# A helical minibinder against ribonuclease VapC

Target, bacterial ribonuclease VapC: MISLDTTFLIDLQREMAGTGVGPASRWLTENEEDCGVCAICLGELAEGLPQPDHPVLDYLLQRFVLLPVDRSVALSYGKLVRLLRSRGKLIGTNDLWIAATALAHGIPLLTRNLEELRQVPGLRVMTY

Starting binder: SLKRELREELREFMEREQAIYRARKAANGDDDDDNDELEADLFLPILKKIFELKERAIRAARAQ

Folding the sequences together gives this model.
């Protein structure tokens, strides 16, 4: 399983609205692994939609596994924040929750922001 | 190759859906180019097409 981050979902949406097939739509079409979407990524996507219950959200949840914020994710987040603060690393709060979700599930994270997220120890980071 | 064929079919489908959407907006006299509405109206049908293509590729691989 591969966790999809917000940058991938935004790029996917823009390719579909814009110039056609690009890196995100190509990756999704050719990928054979199951995909997960963390709750934070779903919320960030929903924020950009014209309605809060747009049908695309239900369709995404039929095709992707929702990765909720549970106790394991929350504890992973807390450990990650403490570690990165001790190293003076600056990563946005939502990106830390997304990384903590992937870490807690033991799965790689697919992102446009490879360099930023490679600062997260133990996280396998993929790009497209 | 199969991957190239899938990308080409997807590209053609995307182009058709984008053209239909633009024609519908123009016929309605709506000059509001809200990119959020455009992206949402196209997101679902094109995403469905991607998964249709993926399922066809899986079936083709199993038939070998």
């Amino acid at each position: 399983m591969i966790s999809l981050d917000t940058t991938f979902l935004i790029d996917l949406q823009r390719e579909m609205a814009g110039t056609g097939v690009g890196p995100a739509s190509r990756w999704l079409t050719e990928n054979e692994e199951d995909c997960g979407v963390c709750a934070i990524c779903l919320g960030e996507l929903a924020e950009g939609l014209p309605q809060p219950d747009h049908p695309v959200l239900d369709y995404l949840l039929q095709r992707f596994v929702l990765l909720p914020v549970d106790r394991s994710v929350a504890l992973s987040y807390g450990k990650l924040v403490r570690l990165l603060r001790s190293r003076g690393k600056l990563i946005g709060t939502n990106d830390l929750w997304i990384a903590a979700t992937a870490l807690a599930h033991g799965i790689p994270l697919l992102t446009r922001n490879l360099e930023e997220l490679r600062q997260v120890p133990g996280l396998r980071v993929m790009t497209y | 190759s199969l991957k190239r064929e899938l990308r080409e079919e997807l590209r053609e489908f995307m182009e058709r859906e984008q053209a239909i959407y633009r024609a519908r907006k123009a016929a309605n006299g709506d000059d509001d180019d809200d990119n959020d509405e455009l992206e949402a109206d196209l997101f679902l049908p094109i995403l469905k097409k991607i998964f249709e293509l993926k399922e066809r590729a899986i079936r083709a691989a199993r038939a070998q």

The site is mostly helical, with a hydrophobic middle formed by target Met16, Leu28, Val56, Tyr59 and Phe64. Target Pro50 and His54 lie at one end, and the polar stretch from Thr29 to Glu33 at the other. The 64-residue binder lays its second helix across this surface, while its first helix meets target Met16, Val21 and Glu30.

All structures here are computed, and every statement about binding comes from a prediction rather than a measurement. Each variant is built on and compared with the current lead, initially the starting binder.

## The surface around target Met16 and Tyr59

The first variant puts methionine in place of Leu38, glutamate in place of Leu47 and methionine in place of Lys54. Predicted binding is greatly reduced, and the binder cannot be placed reliably. Binder Leu47 originally rests on target Met16, Tyr59 and Leu60, so burying a charge there is a plausible cause, though methionine also cannot make Lys54's hydrogen bonds to the target backbone.

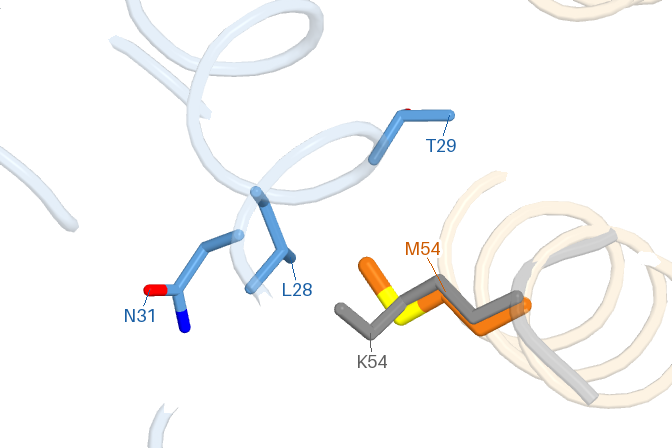
Methionine (orange) in place of Lys54 (gray), laid onto the earlier pose, with target Leu28, Thr29 and Asn31 (blue). Here and below, any dashes link polar atoms that lie close in one sampled model; the discussion ignores those that don't recur across predictions.

Arginine in place of Gln18 with alanine in place of Leu44 is expected to reduce affinity. Binder position 18 shifts its hydrogen bond from the backbone of target Met16 to that of Gly18. The short alanine keeps target Tyr59 but loses Pro55 and Val56, so thinner packing may contribute.

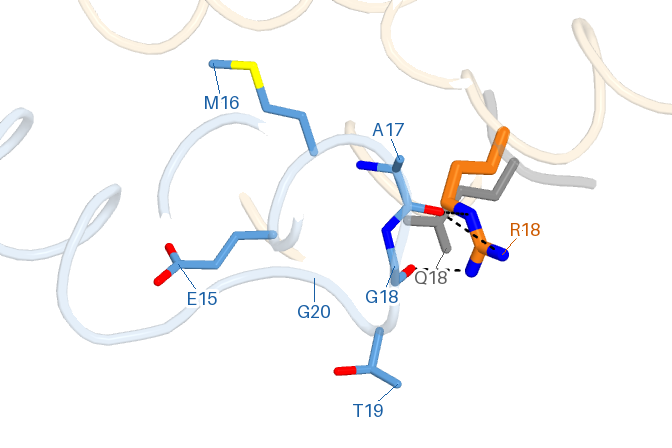
Arginine in place of Gln18, beside target Glu15 through Gly20.

With aspartate in place of Gln18, leucine in place of Phe43 and leucine in place of Glu55, predicted binding is essentially unchanged. A hydrogen bond to target Met16 and a salt bridge to target Arg63 disappear, while binder Leu43 stays in hydrophobic company with target Leu9, Leu45 and Val56. New packing from the first helix may compensate. The mutations are not kept.

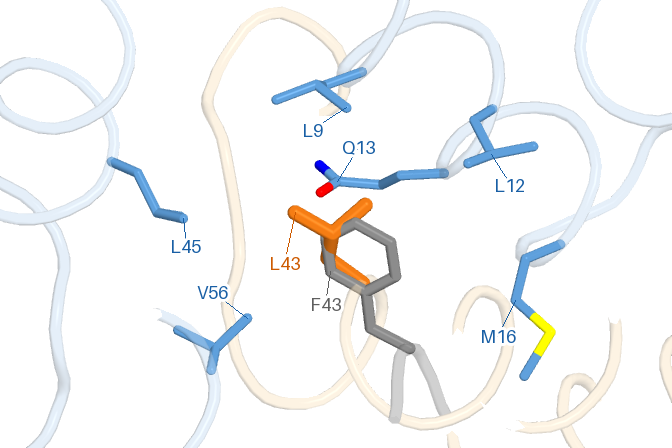
Leucine in place of Phe43, among target Leu9, Met16, Leu45 and Val56.

Lysine in place of Phe51 is predicted to bind far worse, leaving no dependable model of the complex. The original ring sits against target Leu28, Tyr59, Arg63 and Phe64. Lysine probably suits this patch poorly because it brings a positive charge among nonpolar groups and an arginine.

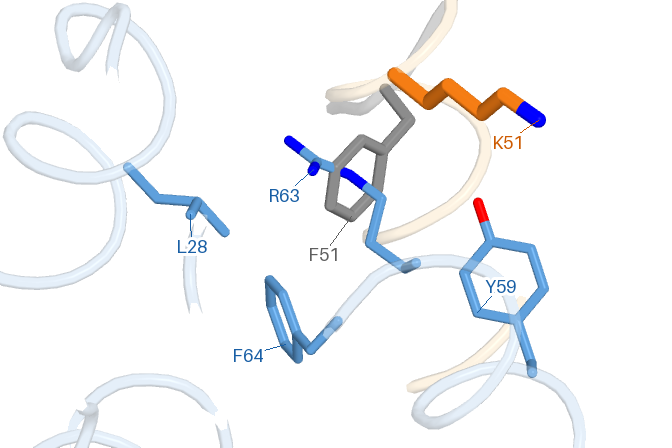
Lysine in place of Phe51, with target Leu28, Tyr59, Arg63 and Phe64.

Isoleucine in place of Leu44 is expected to enhance affinity, and this variant becomes the current lead. The side chain keeps target Pro55 and Val56 but leaves Tyr59, while binder Asp36 reaches target Pro50 and binder Leu53 reaches target Thr29. Branching nearer the backbone may reseat the helix, although other contacts are lost and the cause is unclear.

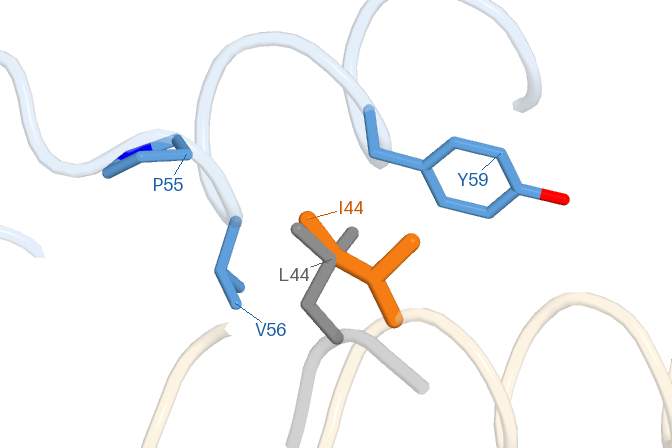
Isoleucine in place of Leu44, with target Pro55, Val56 and Tyr59.

## The surface around target Thr29 and Arg63

Glutamine in place of Leu53 reduces predicted binding. Both residues touch target Thr29, but an amide may cover its methyl group less well. The neighbouring binder Lys54 also loses its hydrogen bond to the backbone of target Glu33.

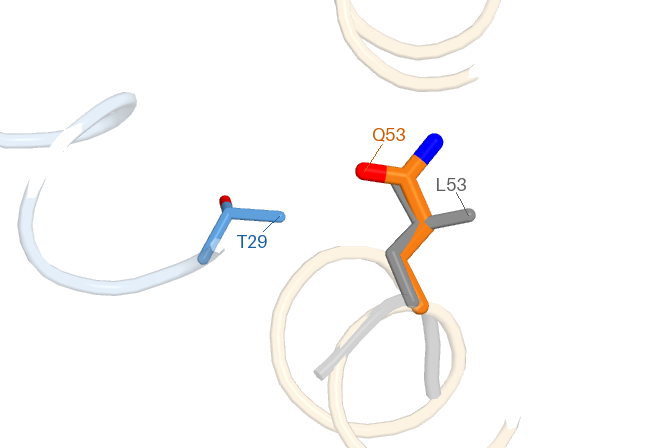
Glutamine in place of Leu53, next to target Thr29.

A variant with isoleucine in place of Leu42, leucine in place of Ile44 and alanine in place of Lys54 is predicted to bind much worse. Alanine still touches target Thr29 but cannot donate lysine's hydrogen bonds to the backbone of target Asn31 and Glu33. That loss is a likely contributor, though it comes alongside binder position 44 moving back to target Tyr59.

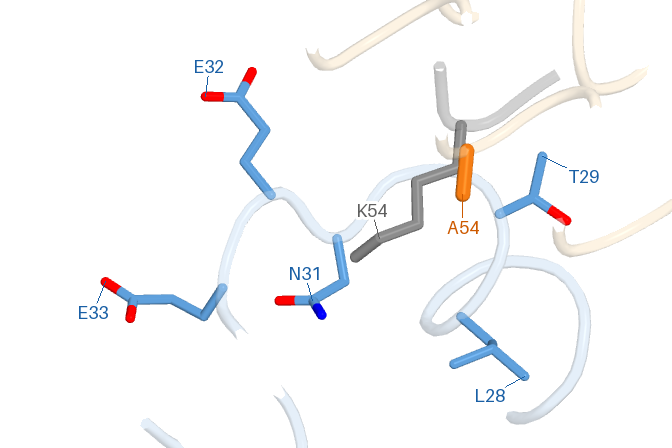
Alanine in place of Lys54, with target Thr29, Asn31 and Glu33.

Aspartate in place of Lys48 plus glutamate in place of Phe51 lowers expected affinity. Binder Asp48 gains a hydrogen bond to target Tyr59 and a salt bridge to Arg63, but binder Glu51 loses the ring's contacts with target Tyr59 and Phe64. The new polar bonds apparently do not repay the lost packing.

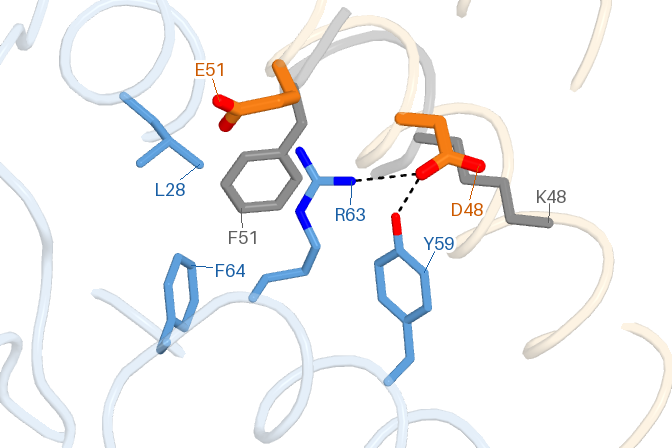
Glutamate in place of Phe51 and aspartate in place of Lys48, with target Tyr59, Arg63 and Phe64.

With glycine in place of Ala40, leucine in place of Ile50 and serine in place of Phe51, predicted binding falls sharply, and the docking is too uncertain to read. Serine removes the aromatic ring, while glycine removes a methyl group that meets target Pro55 and may loosen the helix. Leucine could also alter the fit against target Leu28 and Thr29.

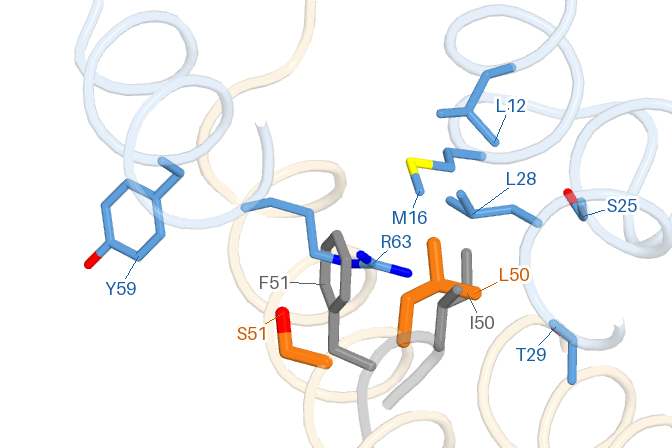
Leucine in place of Ile50 and serine in place of Phe51, with target Leu28, Thr29, Tyr59 and Arg63.

Tyrosine in place of Phe51 leaves predicted binding about level, and the current lead stays. The new ring loses target Tyr59 but holds Arg63 and Phe64, suggesting that the patch tolerates a hydroxyl as long as the aromatic face remains.

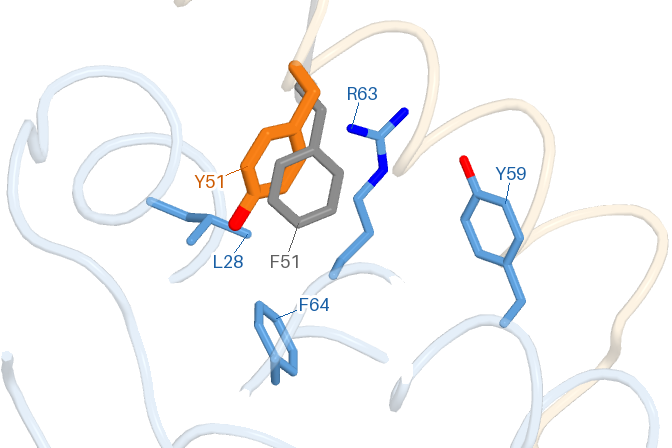
Tyrosine in place of Phe51, with target Tyr59, Arg63 and Phe64.

Methionine in place of Leu10, asparagine in place of Phe51 and tyrosine in place of Lys54 are together expected to reduce affinity severely. No trustworthy binding arrangement emerges. The variant gives up both the ring against target Phe64 and the amine that bonds to target Asn31 and Glu33, and also changes the residue facing target Val21. These effects cannot be separated.

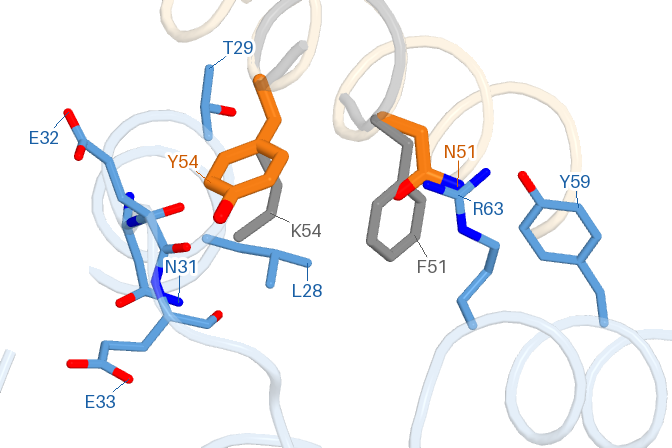
Asparagine in place of Phe51 and tyrosine in place of Lys54, laid onto the earlier pose, with target Asn31, Glu33, Tyr59 and Arg63.

Valine in place of Phe51 greatly reduces predicted binding. It reaches only target Arg63, losing Tyr59 and Phe64. As the sole mutation, it suggests that being hydrophobic is insufficient here without a ring's size and shape.

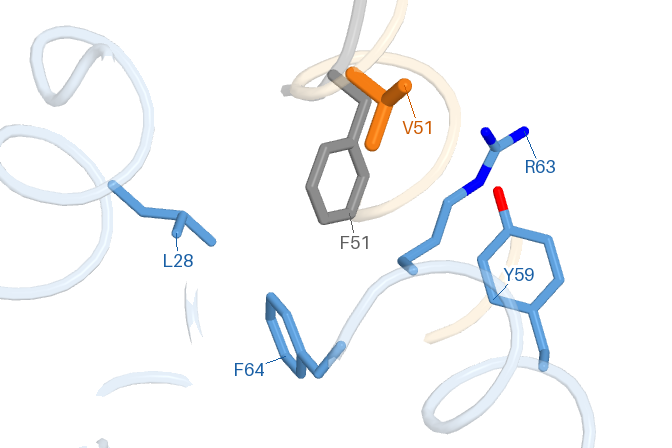
Valine in place of Phe51, with target Tyr59, Arg63 and Phe64.

Histidine in place of Ile58 is predicted to bind worse. Isoleucine, late in the second helix, leans on target Glu32, whereas histidine finds no lasting partner. Binder Lys54 again loses its bond to target Glu33, so Ile58 may help seat this end of the helix.

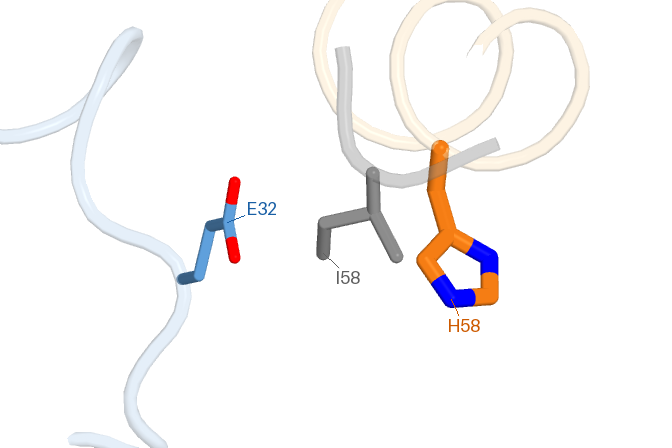
Histidine in place of Ile58, near target Glu32.

## The flanking loops and the surface between them

Glutamine in place of Glu37 with arginine in place of Lys54 improves predicted binding, and both enter the current lead. Binder position 37, previously without a stable contact, now hydrogen bonds to target Gln51 and His54. Arginine, with its broader set of donors, keeps the backbone bonds to target Asn31 and Glu33 and adds Glu32, despite lying near the like charge of target Arg63. Either mutation could supply the gain.

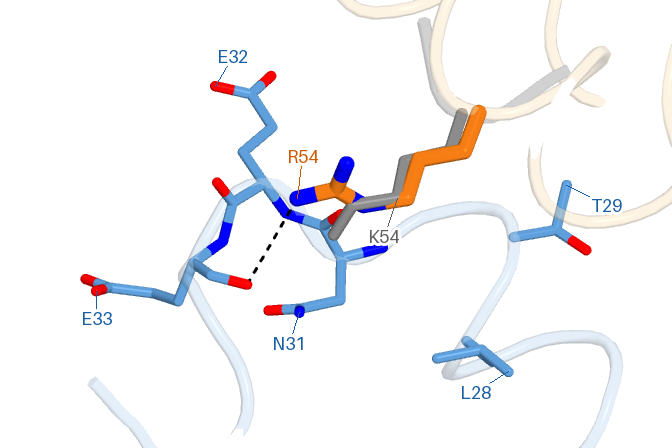
Arginine in place of Lys54, with target Thr29, Asn31, Glu32 and Glu33.

Lysine in place of Glu15 and alanine in place of Asp36 make no appreciable difference to expected affinity, and neither is kept. Binder position 15 stays out of steady contact, and alanine merely firms up a glancing contact with target Pro50.

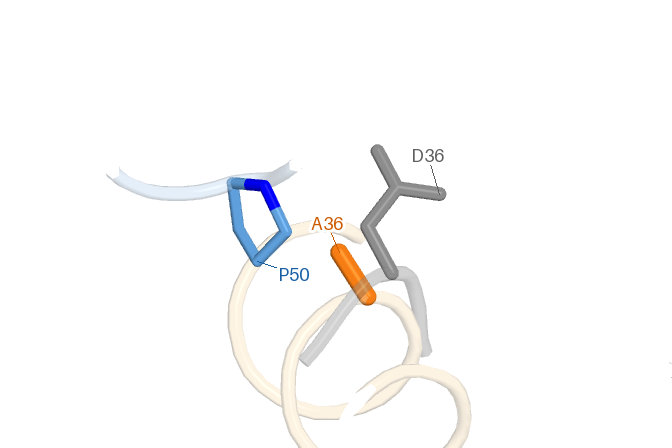
Alanine in place of Asp36, beside target Pro50.

With alanine in place of Leu38, isoleucine in place of Pro45 and methionine in place of Phe51, predicted binding is reduced. The first two positions have no consistent target partner before or after. Flexible methionine keeps target Leu28 and Arg63 but misses Tyr59 and Phe64. Hydrogen bonds to target Gln51 and His54 also vanish, and either loss may matter.

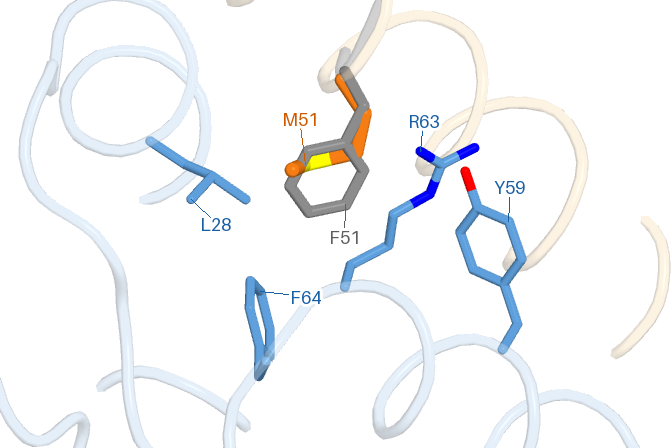
Methionine in place of Phe51, with target Leu28, Tyr59, Arg63 and Phe64.

Alanine in place of Asp36 with leucine in place of Ile44 is predicted to bind about as well as the current lead, which stands. Alanine settles against target Pro50, and leucine trades target Pro55 and Val56 for Tyr59, apparently an even exchange overall.

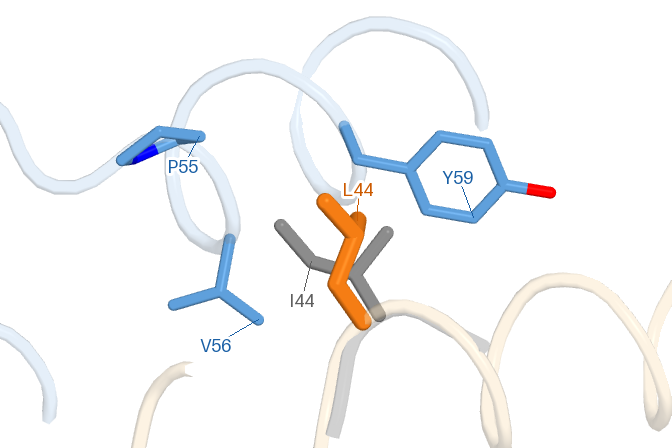
Leucine in place of Ile44, with target Pro55, Val56 and Tyr59.

Arginine in place of Glu39, leucine in place of Ile44 and isoleucine in place of Ala57 are expected to enhance affinity, and all are kept. Binder Ile57 reaches target Thr29 and Glu30, which alanine does not. Arginine only grazes the target, where glutamate rests on target Ala17, and leucine again turns to target Tyr59. The added packing at 57 is a plausible explanation, but no variant isolates it.

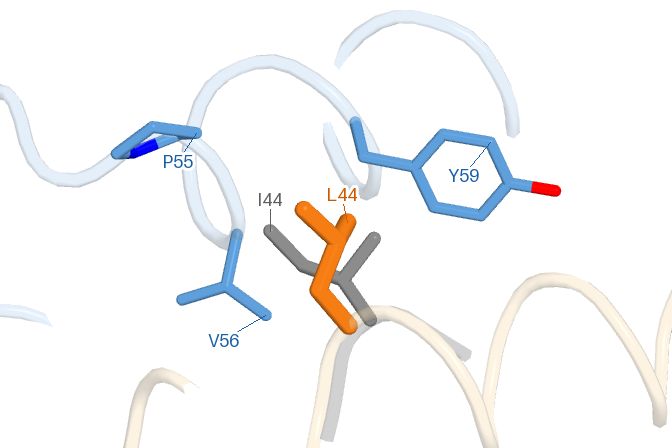
Leucine in place of Ile44, beside target Pro55, Val56 and Tyr59.

## The whole interface

This last variant is the best overall: SLKRELREELREFMEREQAIYRARKAANGDDDDDNDQLRADLFLPILKKIFELRERIIRAARAQ

It is predicted to bind far better than the starting binder, with a confidently modelled interface. It carries Gln37, Arg39, Arg54 and Ile57, while position 44 is back to its original leucine.

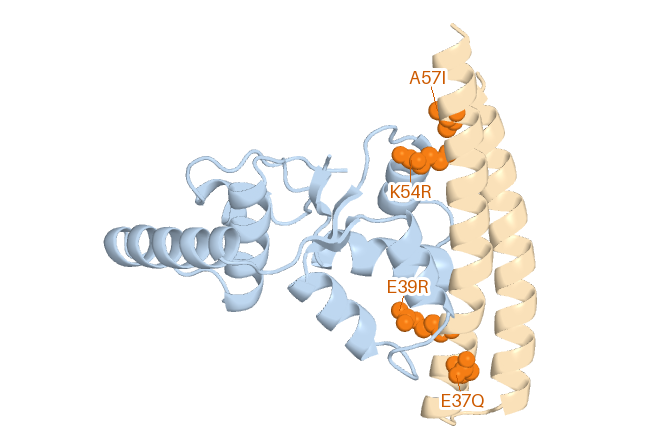
The final complex, with the target pale blue, the binder pale orange and side chains that differ from the start as orange spheres.

The predictions favor a hydrophobic stripe along the binder's second helix, made of Phe43, Leu47, Ile50, leucine or isoleucine at 44, and an aromatic ring at 51. The evidence is clearest at 51, where phenylalanine or tyrosine suits the patch at target Arg63 and Phe64.

At the ends, they favor hydrogen bonding, with binder Arg54 facing the backbone of target Asn31 to Glu33 and binder Gln37 facing target His54, though these two are supported only as a pair. Aliphatic side chains at binder 53, 58 and probably 57 suit the rim from target Thr29 to Glu32. The predictions disfavor small or charged residues at 51 and polar replacements at 53 and 58. On the weaker evidence of combined mutations, they also argue against a charge at 47, alanine at 44, and losing the long, positively charged donor at 54.